A tryptophan, the only one in the chain, marks one side of a mostly helical site on this target, a DUF3077 domain-containing protein from Halomonas (the sequence may be just one domain of it). The starting design was a 93-residue minibinder.

Target sequence: MSMEHFKLSPEAPHGVLIDDIDAALEKAKDAVKMVEIALCEAANGEGTDFNPGILAGVLWNVETQLHIVTELAKHAYKTSEAKGGKQP

Starting binder: MLKSKRLILSFALRKVNKLARRMPDDPEVQAEKELYERIAARLDDPEEGKSITENDLLGLVVALNQLSDEKEFGIKAYEKAEAFLRKIIKKMQ

Folding the sequences together gives this model.
């Protein structure tokens, strides 16, 4: 995964950051569920043998989503510090 | 049809439709949406559906997620899986 292309605007609204986190988590959860169901079928003698490269690809998808969530959360924290600097 | 095939297709259609709605004028995204619509039709065919495996559909979802990540965040695709994904994409055309 190339991190050099993952840049966030300092002006990104927090609602957009939250929506993007939710979408990334949904993609990760869906990927896990797809593999879970397919592997359970294979364990029961149904379906096909899985290529390790495809399963690795699914895991890389999940890792990418977790990384996206991490970077979005860091950005939201950084921009909330600037915003939350208002005086009492 | 196996539960996994139905589930993977359902997730894929939901994701590609969401991406197409966000990027209605992107020709690459439109082509991807059309590809998944053809795959859905092939899966409904009792004979053609047998030739489409869970491996094929998972590979397509990996590729779709990579396209989505590239379009939305500029993240480059995994090079390690690229040859494998190309074979699956060619098979599914």
């Amino acid at each position: 995964m190339s991190m050099e292309h993952f840049k966030l605007s300092p002006e990104a609204p927090h609602g957009v950051l939250i929506d993007d986190i939710d979408a990334a988590l949904e993609k990760a959860k869906d990927a896990v569920k797809m593999v879970e169901i397919a592997l359970c079928e294979a364990a029961n003698g149904e379906g096909t043998d899985f290529n390790p490269g495809i399963l690795a690809g699914v895991l890389w998808n999940v890792e990418t989503q977790l990384h996206i969530v991490t970077e979005l959360a860091k950005h939201a924290y950084k921009t909330s510090e600037a915003k939350g600097g208002k005086q009492p | 049809m196996l539960k996994s095939k139905r589930l993977i297709l359902s997730f894929a259609l939901r994701k590609v439709n969401k991406l197409a709605r966000r990027m209605p004028d992107d020709p690459e995204v439109q082509a991807e949406k059309e590809l998944y619509e053809r795959i859905a039709a092939r899966l409904d065919d009792p004979e053609e559906g047998k030739s489409i495996t869970e491996n094929d559909l998972l590979g397509l979802v990996v590729a779709l997620n990579q396209l989505s990540d590239e379009k939305e965040f500029g993240i480059k695709a995994y090079e390690k899986a690229e040859a494998f994904l190309r074979k699956i994409i060619k098979k599914m055309q």

Nothing here was measured: the structures were predicted, and every effect came from comparing computed interfaces. Substitutions are always in the binder, and the residues they contact are the target's. Each round was built on the best variant so far, the working design.

The binder met the site mainly through its first and fourth helices. The first lay along the target's Asp30, Met34 and Glu41, while the fourth ran from the loop around the target's Phe50 past Asn61 and Lys27. The following loop and helix reached the tryptophan, Trp60.

Round 1 was L9I+F11Y+Y78P. In the first helix, Leu9 had no steady contact and Phe11 packed against Asp30, Lys33 and Met34, while the loop residue Tyr78 leaned on Trp60. The variant was classed as affinity-enhancing in the prediction and became the working design. Tyr11 kept Asp30 and Met34, Ile9 and Pro78 made no steady contact, and the binder's Lys15 traded its salt bridge to Asp30 for one to Glu26. Tyrosine may suit a partly polar surface, but no single substitution could be credited.

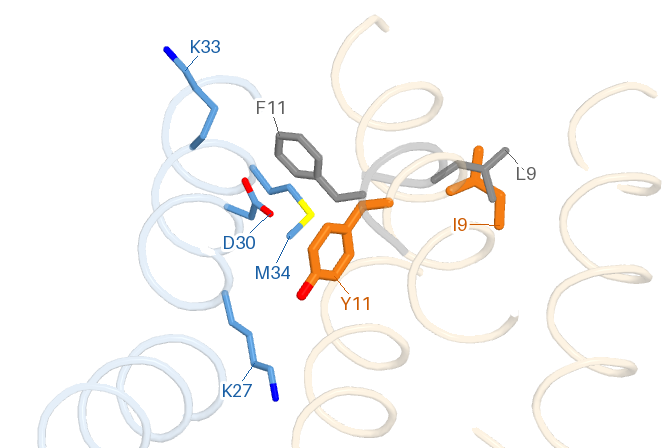
F11Y and L9I near the target's Lys27, Asp30, Lys33 and Met34, with old side chains gray, new ones orange and target residues blue. Here and below, any dashes link polar atoms that lie close in one sampled model; only those that persist from model to model count as bonds in the text.

Round 2 tried L58F+Q66M in the fourth helix, where Leu58 sat against Val35, Phe50 and Ile54, and Gln66 grazed Asn61. Introduced into the binder, the pair badly compromised predicted affinity. Phe58 added Met34 and Ala38 and Met66 reached Trp60, but the binder's Val62, Asn65 and Ala81 each lost packing. The ring may have been too bulky, prying neighbors away.

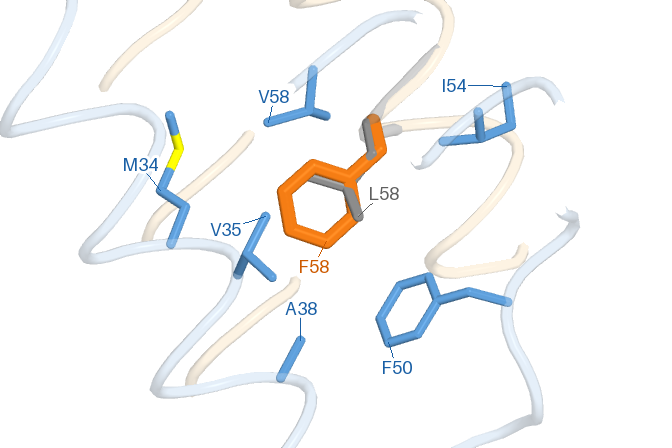
L58F among the target's Met34, Val35, Ala38, Phe50 and Ile54.

Round 3 combined L2F+Y11L+G59K. Leu2, near the binder's N-terminus, rested on Glu41, Tyr11 covered Asp30 and Met34, and Gly59 in the fourth helix just brushed Ile54. Modelled binding showed a large loss relative to the working design. No reliable pose emerged, so a lost ring at 11 or crowding at 59 could only be guesses.

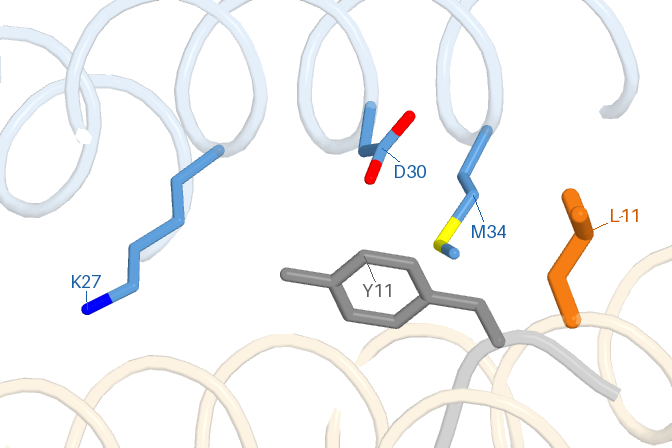
Y11L beside the target's Lys27, Asp30 and Met34.

Round 4 made E54Q+F73Y at opposite ends of the fourth helix. Glu54 packed on Phe50 but lay close to the like charge of Glu41, and Phe73 touched Phe6 and Ile68. The computed verdict was stabilizing for binding, and both were carried forward. Gln54 kept Phe50 and hydrogen-bonded to Glu41 and the backbone of Thr48, while Tyr73 held only Ile68. Replacing a repelling acid with an amide donor was the likelier cause, though it was not tested alone.

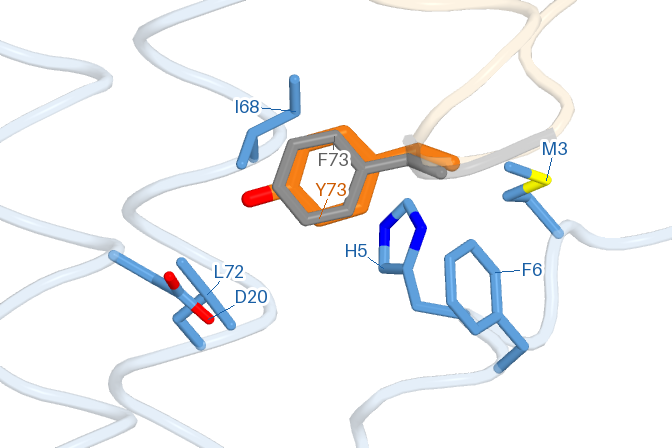
F73Y near the target's Phe6, Asp20, Ile68 and Leu72.

Round 5 revisited both positions with Q54K+Y73F, replacing the glutamine bonded to Glu41 and Thr48 and the tyrosine on Ile68. It seemed from the model that this left affinity lower. Lys54 formed a salt bridge with Glu41 and bonded to the backbones of Ala38 and Glu46, and Phe73 touched Phe6, Asp20 and Ile68. However, the binder's Ser4 and Leu7 both lost packing. Lysine may have been costly to bury, or the hydroxyl at 73 may have mattered.

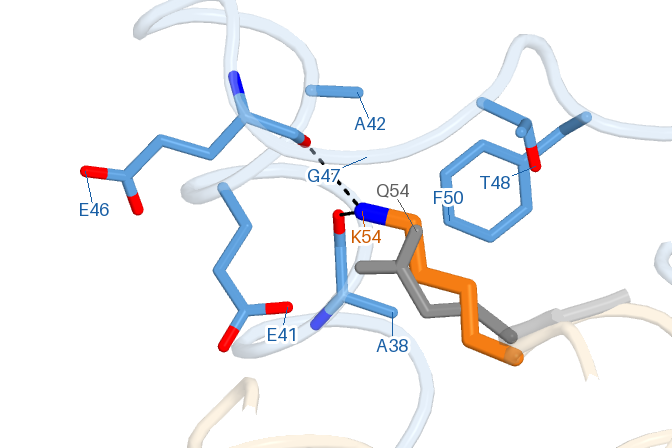
Q54K among the target's Ala38, Glu41, Glu46, Thr48 and Phe50.

Round 6 was S4A+I8P+A77V. In the first helix, Ser4 packed on Ile37 and Ala38 and bonded to Glu41 through both side chain and backbone, and Ile8 touched Met34. Ala77, in a loop, lay on Trp60. The prediction placed the variant far below the working design, with no trustworthy pose. Alanine lacks serine's hydroxyl and proline tends to break helices, so either could have undermined this part of the interface.

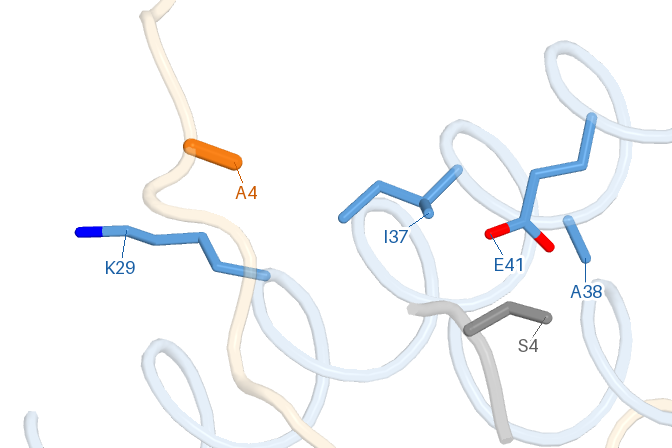
S4A, with the variant laid onto the earlier design's pose, near the target's Ile37, Ala38 and Glu41.

Round 7 introduced D69E+E72L late in the fourth helix. Asp69 made a salt bridge with Lys27 and a hydrogen bond with Gln65, whereas Glu72 had no steady partner. The model classed the pair as affinity-reducing. Glu69 kept both interactions and added packing on Ile68, and Leu72 found nothing to touch. The contacts did not explain the loss.

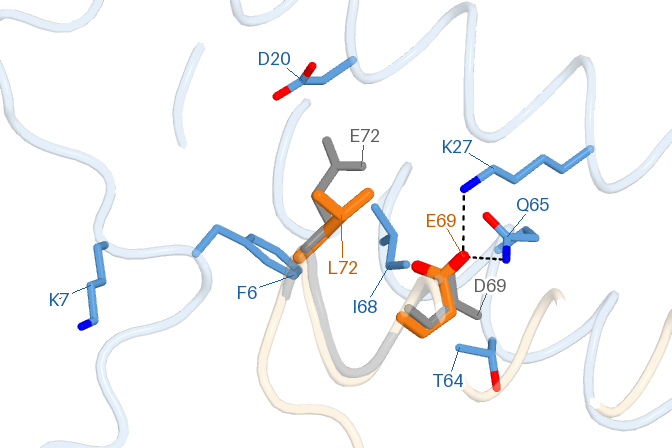
D69E and E72L near the target's Asp20, Lys27, Gln65 and Ile68.

Round 8 tested D69Q+I75K, replacing the aspartate paired with Lys27 and Gln65 and a loop isoleucine lying on Thr64 and Ile68. With these in the binder, expected affinity fell sharply. Gln69 merely packed on Thr64, and Lys75 turned to His67 and a salt bridge with Glu71. The binder's Glu72 picked up Lys27, but the new pairings apparently could not replace the original polar links and nonpolar packing.

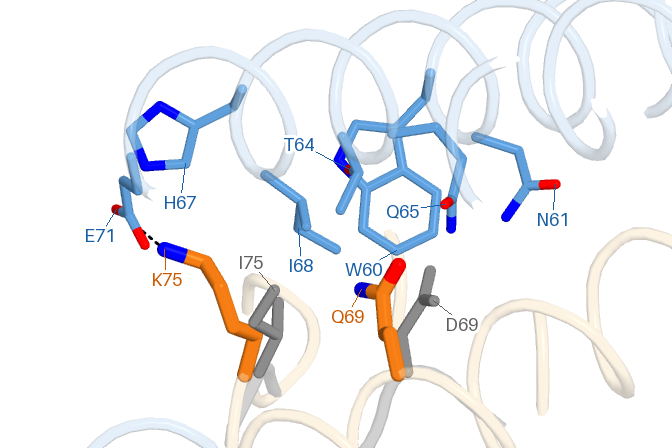
I75K and D69Q near the target's Thr64, Gln65, His67, Ile68 and Glu71.

Round 9 made L58G+V61L in the middle of the fourth helix, where Leu58 touched Val35 and Phe50, and Val61 touched Met34. Computed binding came out far behind the working design, and the complex could not be placed with confidence. Glycine would be expected to leave a hole and loosen the helix, and the larger residue at 61 may have added crowding.

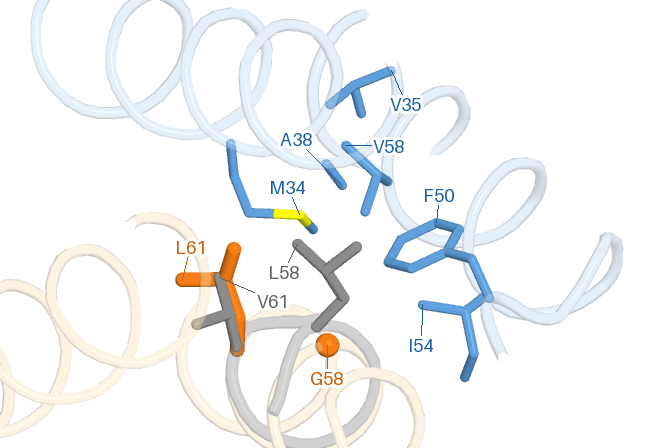
L58G and V61L facing the target's Met34, Val35, Phe50 and Ile54.

Round 10 was L7E+R22I, both in the first helix. Leu7 packed on Lys33 and Met34, and Arg22 had no steady contact. The predicted verdict was strongly destabilizing for binding. The pose shifted, neither new residue held the target, and the binder's Leu2 left Glu41 and Glu46 for Ile37. An acid probably fitted poorly on a nonpolar patch near the target's Asp30, although R22I could have contributed.

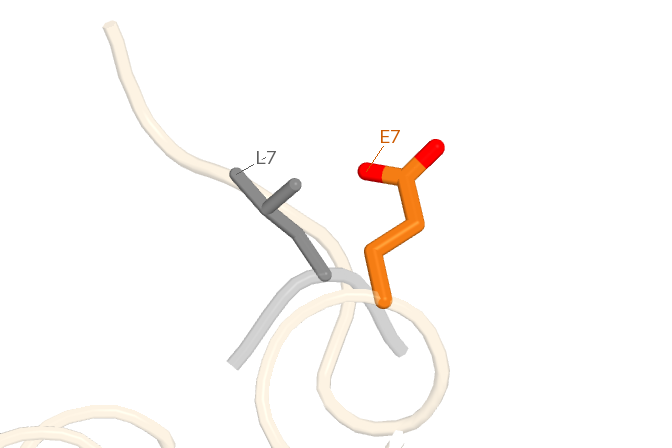
L7E, with the old binder laid onto the new pose and no target residue close enough to be drawn.

Round 11 tried D69Y+K76A, changing the aspartate that held Lys27 and Gln65 along with a loop lysine that had no steady partner. Predicted affinity appeared to end up lower. Tyr69 kept a hydrogen bond to Gln65, added one to the backbone of Asn61 and packed broadly, while Ala76 stayed out of contact. The salt bridge from 69 was gone, but since glutamate had kept it and also ranked lower, aspartate's short reach may have mattered as well as its charge.

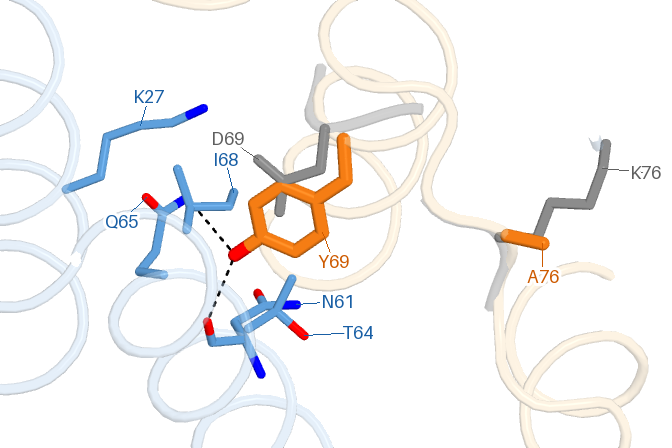
D69Y and K76A, with the target's Lys27, Asn61, Thr64, Gln65 and Ile68.

Round 12 paired K3A+Q66F. Lys3 packed on Ile37 and bonded to Glu41 through its backbone, and Gln66 by then rested on Trp60. The calculation put the variant about level with the working design, which stayed unchanged. Ala3 kept the backbone bond, which needs no particular side chain. Phe66 touched Trp60 and Asn61, but the binder's Ala77 and Pro78 came off the tryptophan as its Ala81 returned, suggesting an even exchange.

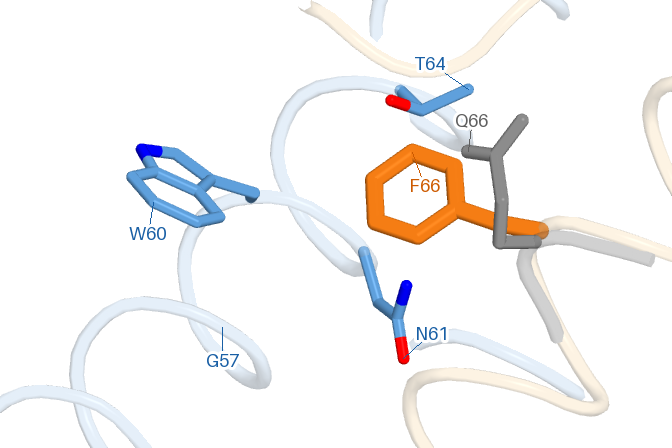
Q66F beside the target's Gly57, Trp60, Asn61 and Thr64.

Round 13 was L7R+Y11S, replacing first-helix neighbors that together covered Asp30, Lys33 and Met34. The prediction classed it as severely affinity-reducing. Arg7 made no steady contact, Ser11 only skimmed Asp30, and the binder's Leu2 and Lys3 lost packing too. Uncovering Met34 at both positions probably cost more than a restored salt bridge from the binder's Lys15 to Asp30 could repay.

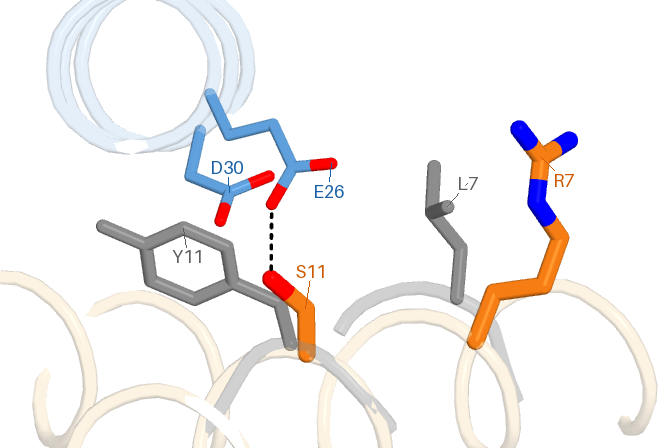
Y11S and L7R, with the old binder laid onto the new pose, near the target's Glu26 and Asp30.

Round 14 made L7K+I75W, swapping the leucine on Lys33 and Met34 and the isoleucine on Thr64 and Ile68. Modelled affinity was roughly conserved, and the pair was not kept. Lys7 packed on Ile37, presumably through its hydrocarbon stem, and Trp75 spread over Phe6, Thr64 and His67. A charge at 7 was thus tolerable here, though the tryptophan may have masked a cost.

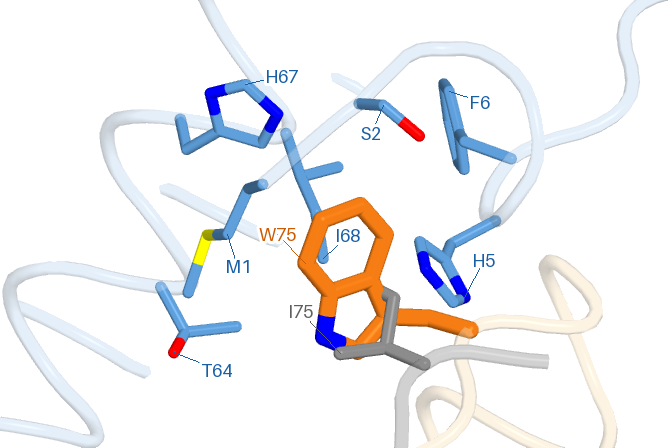
I75W near the target's Phe6, Thr64, His67 and Ile68.

Round 15 tested K3Y+G74V. Lys3 touched Ile37 and bonded to Glu41, while Gly74, just past the fourth helix, had no steady contact. The result was a steep predicted loss, with no dependable pose. Glycines at helix ends often adopt backbone angles that valine handles poorly, but a bulky ring at 3 could also have been responsible.

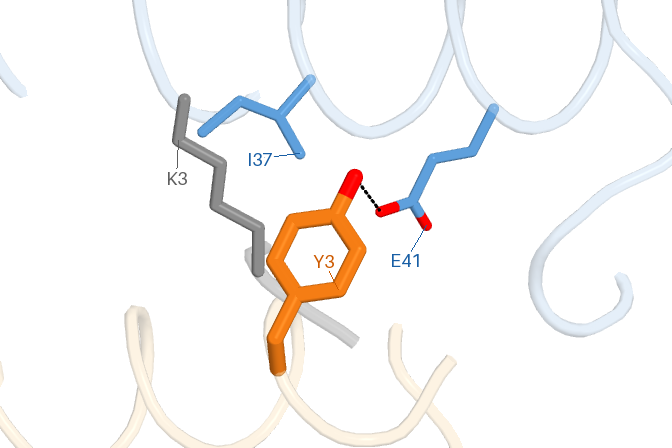
K3Y beside the target's Ile37 and Glu41.

Round 16 was L7Y+K15S in the first helix, where Leu7 lay on Lys33 and Met34, and Lys15 only grazed Asp30. The computed verdict was stabilizing for binding, and both were kept. Tyr7 packed across Asp30, Lys33, Met34 and Ile37 and hydrogen-bonded to Asp30, whereas Ser15 made no steady contact. The tyrosine was the likelier contributor, its ring covering the nonpolar patch and its hydroxyl meeting the acid at the edge.

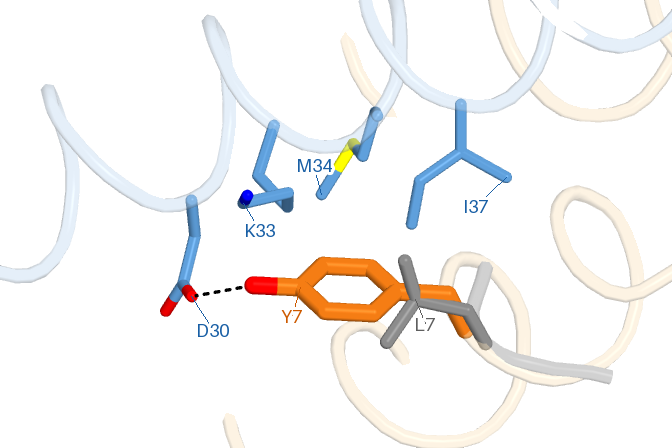
L7Y against the target's Asp30, Lys33, Met34 and Ile37.

That variant was the best overall. It carried L7Y+L9I+F11Y+K15S+E54Q+F73Y+Y78P, had a confidently modelled interface and ranked far above the start in predicted binding.

Final binder: MLKSKRYIISYALRSVNKLARRMPDDPEVQAEKELYERIAARLDDPEEGKSITQNDLLGLVVALNQLSDEKEYGIKAPEKAEAFLRKIIKKMQ

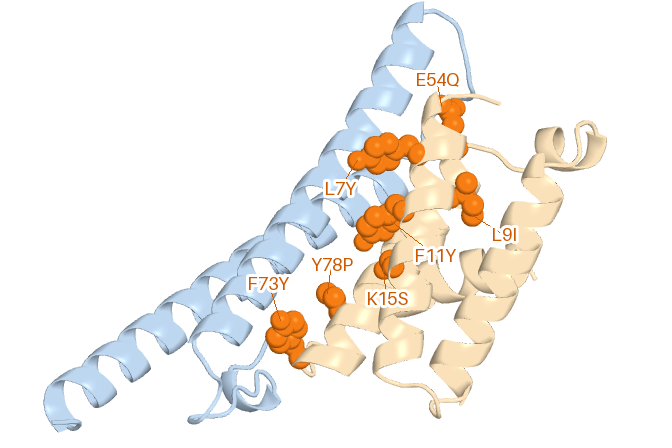
The whole final complex, with the target pale blue, the binder pale orange and side chains that differ from the start as orange spheres.

Because substitutions always came in groups, the preferences at single positions remained inferences. The predictions favored covering the target's Met34 with the binder's Tyr7, Ile8, Tyr11, Leu58 and Val61, with the tyrosine at 7 also bonding to Asp30. Around the target's Glu41 they favored neutral hydrogen-bonding groups, namely the binder's Ser4, Gln54 and the backbone at 3, with Asn55 holding the backbone of the nearby target loop. The target's Lys27 and Gln65 were best served by aspartate at 69, and its Ile68 by tyrosine at 73 and a nonpolar residue at 75. Added bulk against the target's Trp60 brought no evident gain.

The predictions argued against either charge at 54, glutamate or arginine at 7, losing the ring at 11, resizing Leu58, replacing Asp69 and putting lysine at 75. Proline in the first helix and replacement of the binder's Gly59 or Gly74 also appeared only in variants that fared badly. Extra contacts, even new salt bridges, were no guarantee of better predicted binding.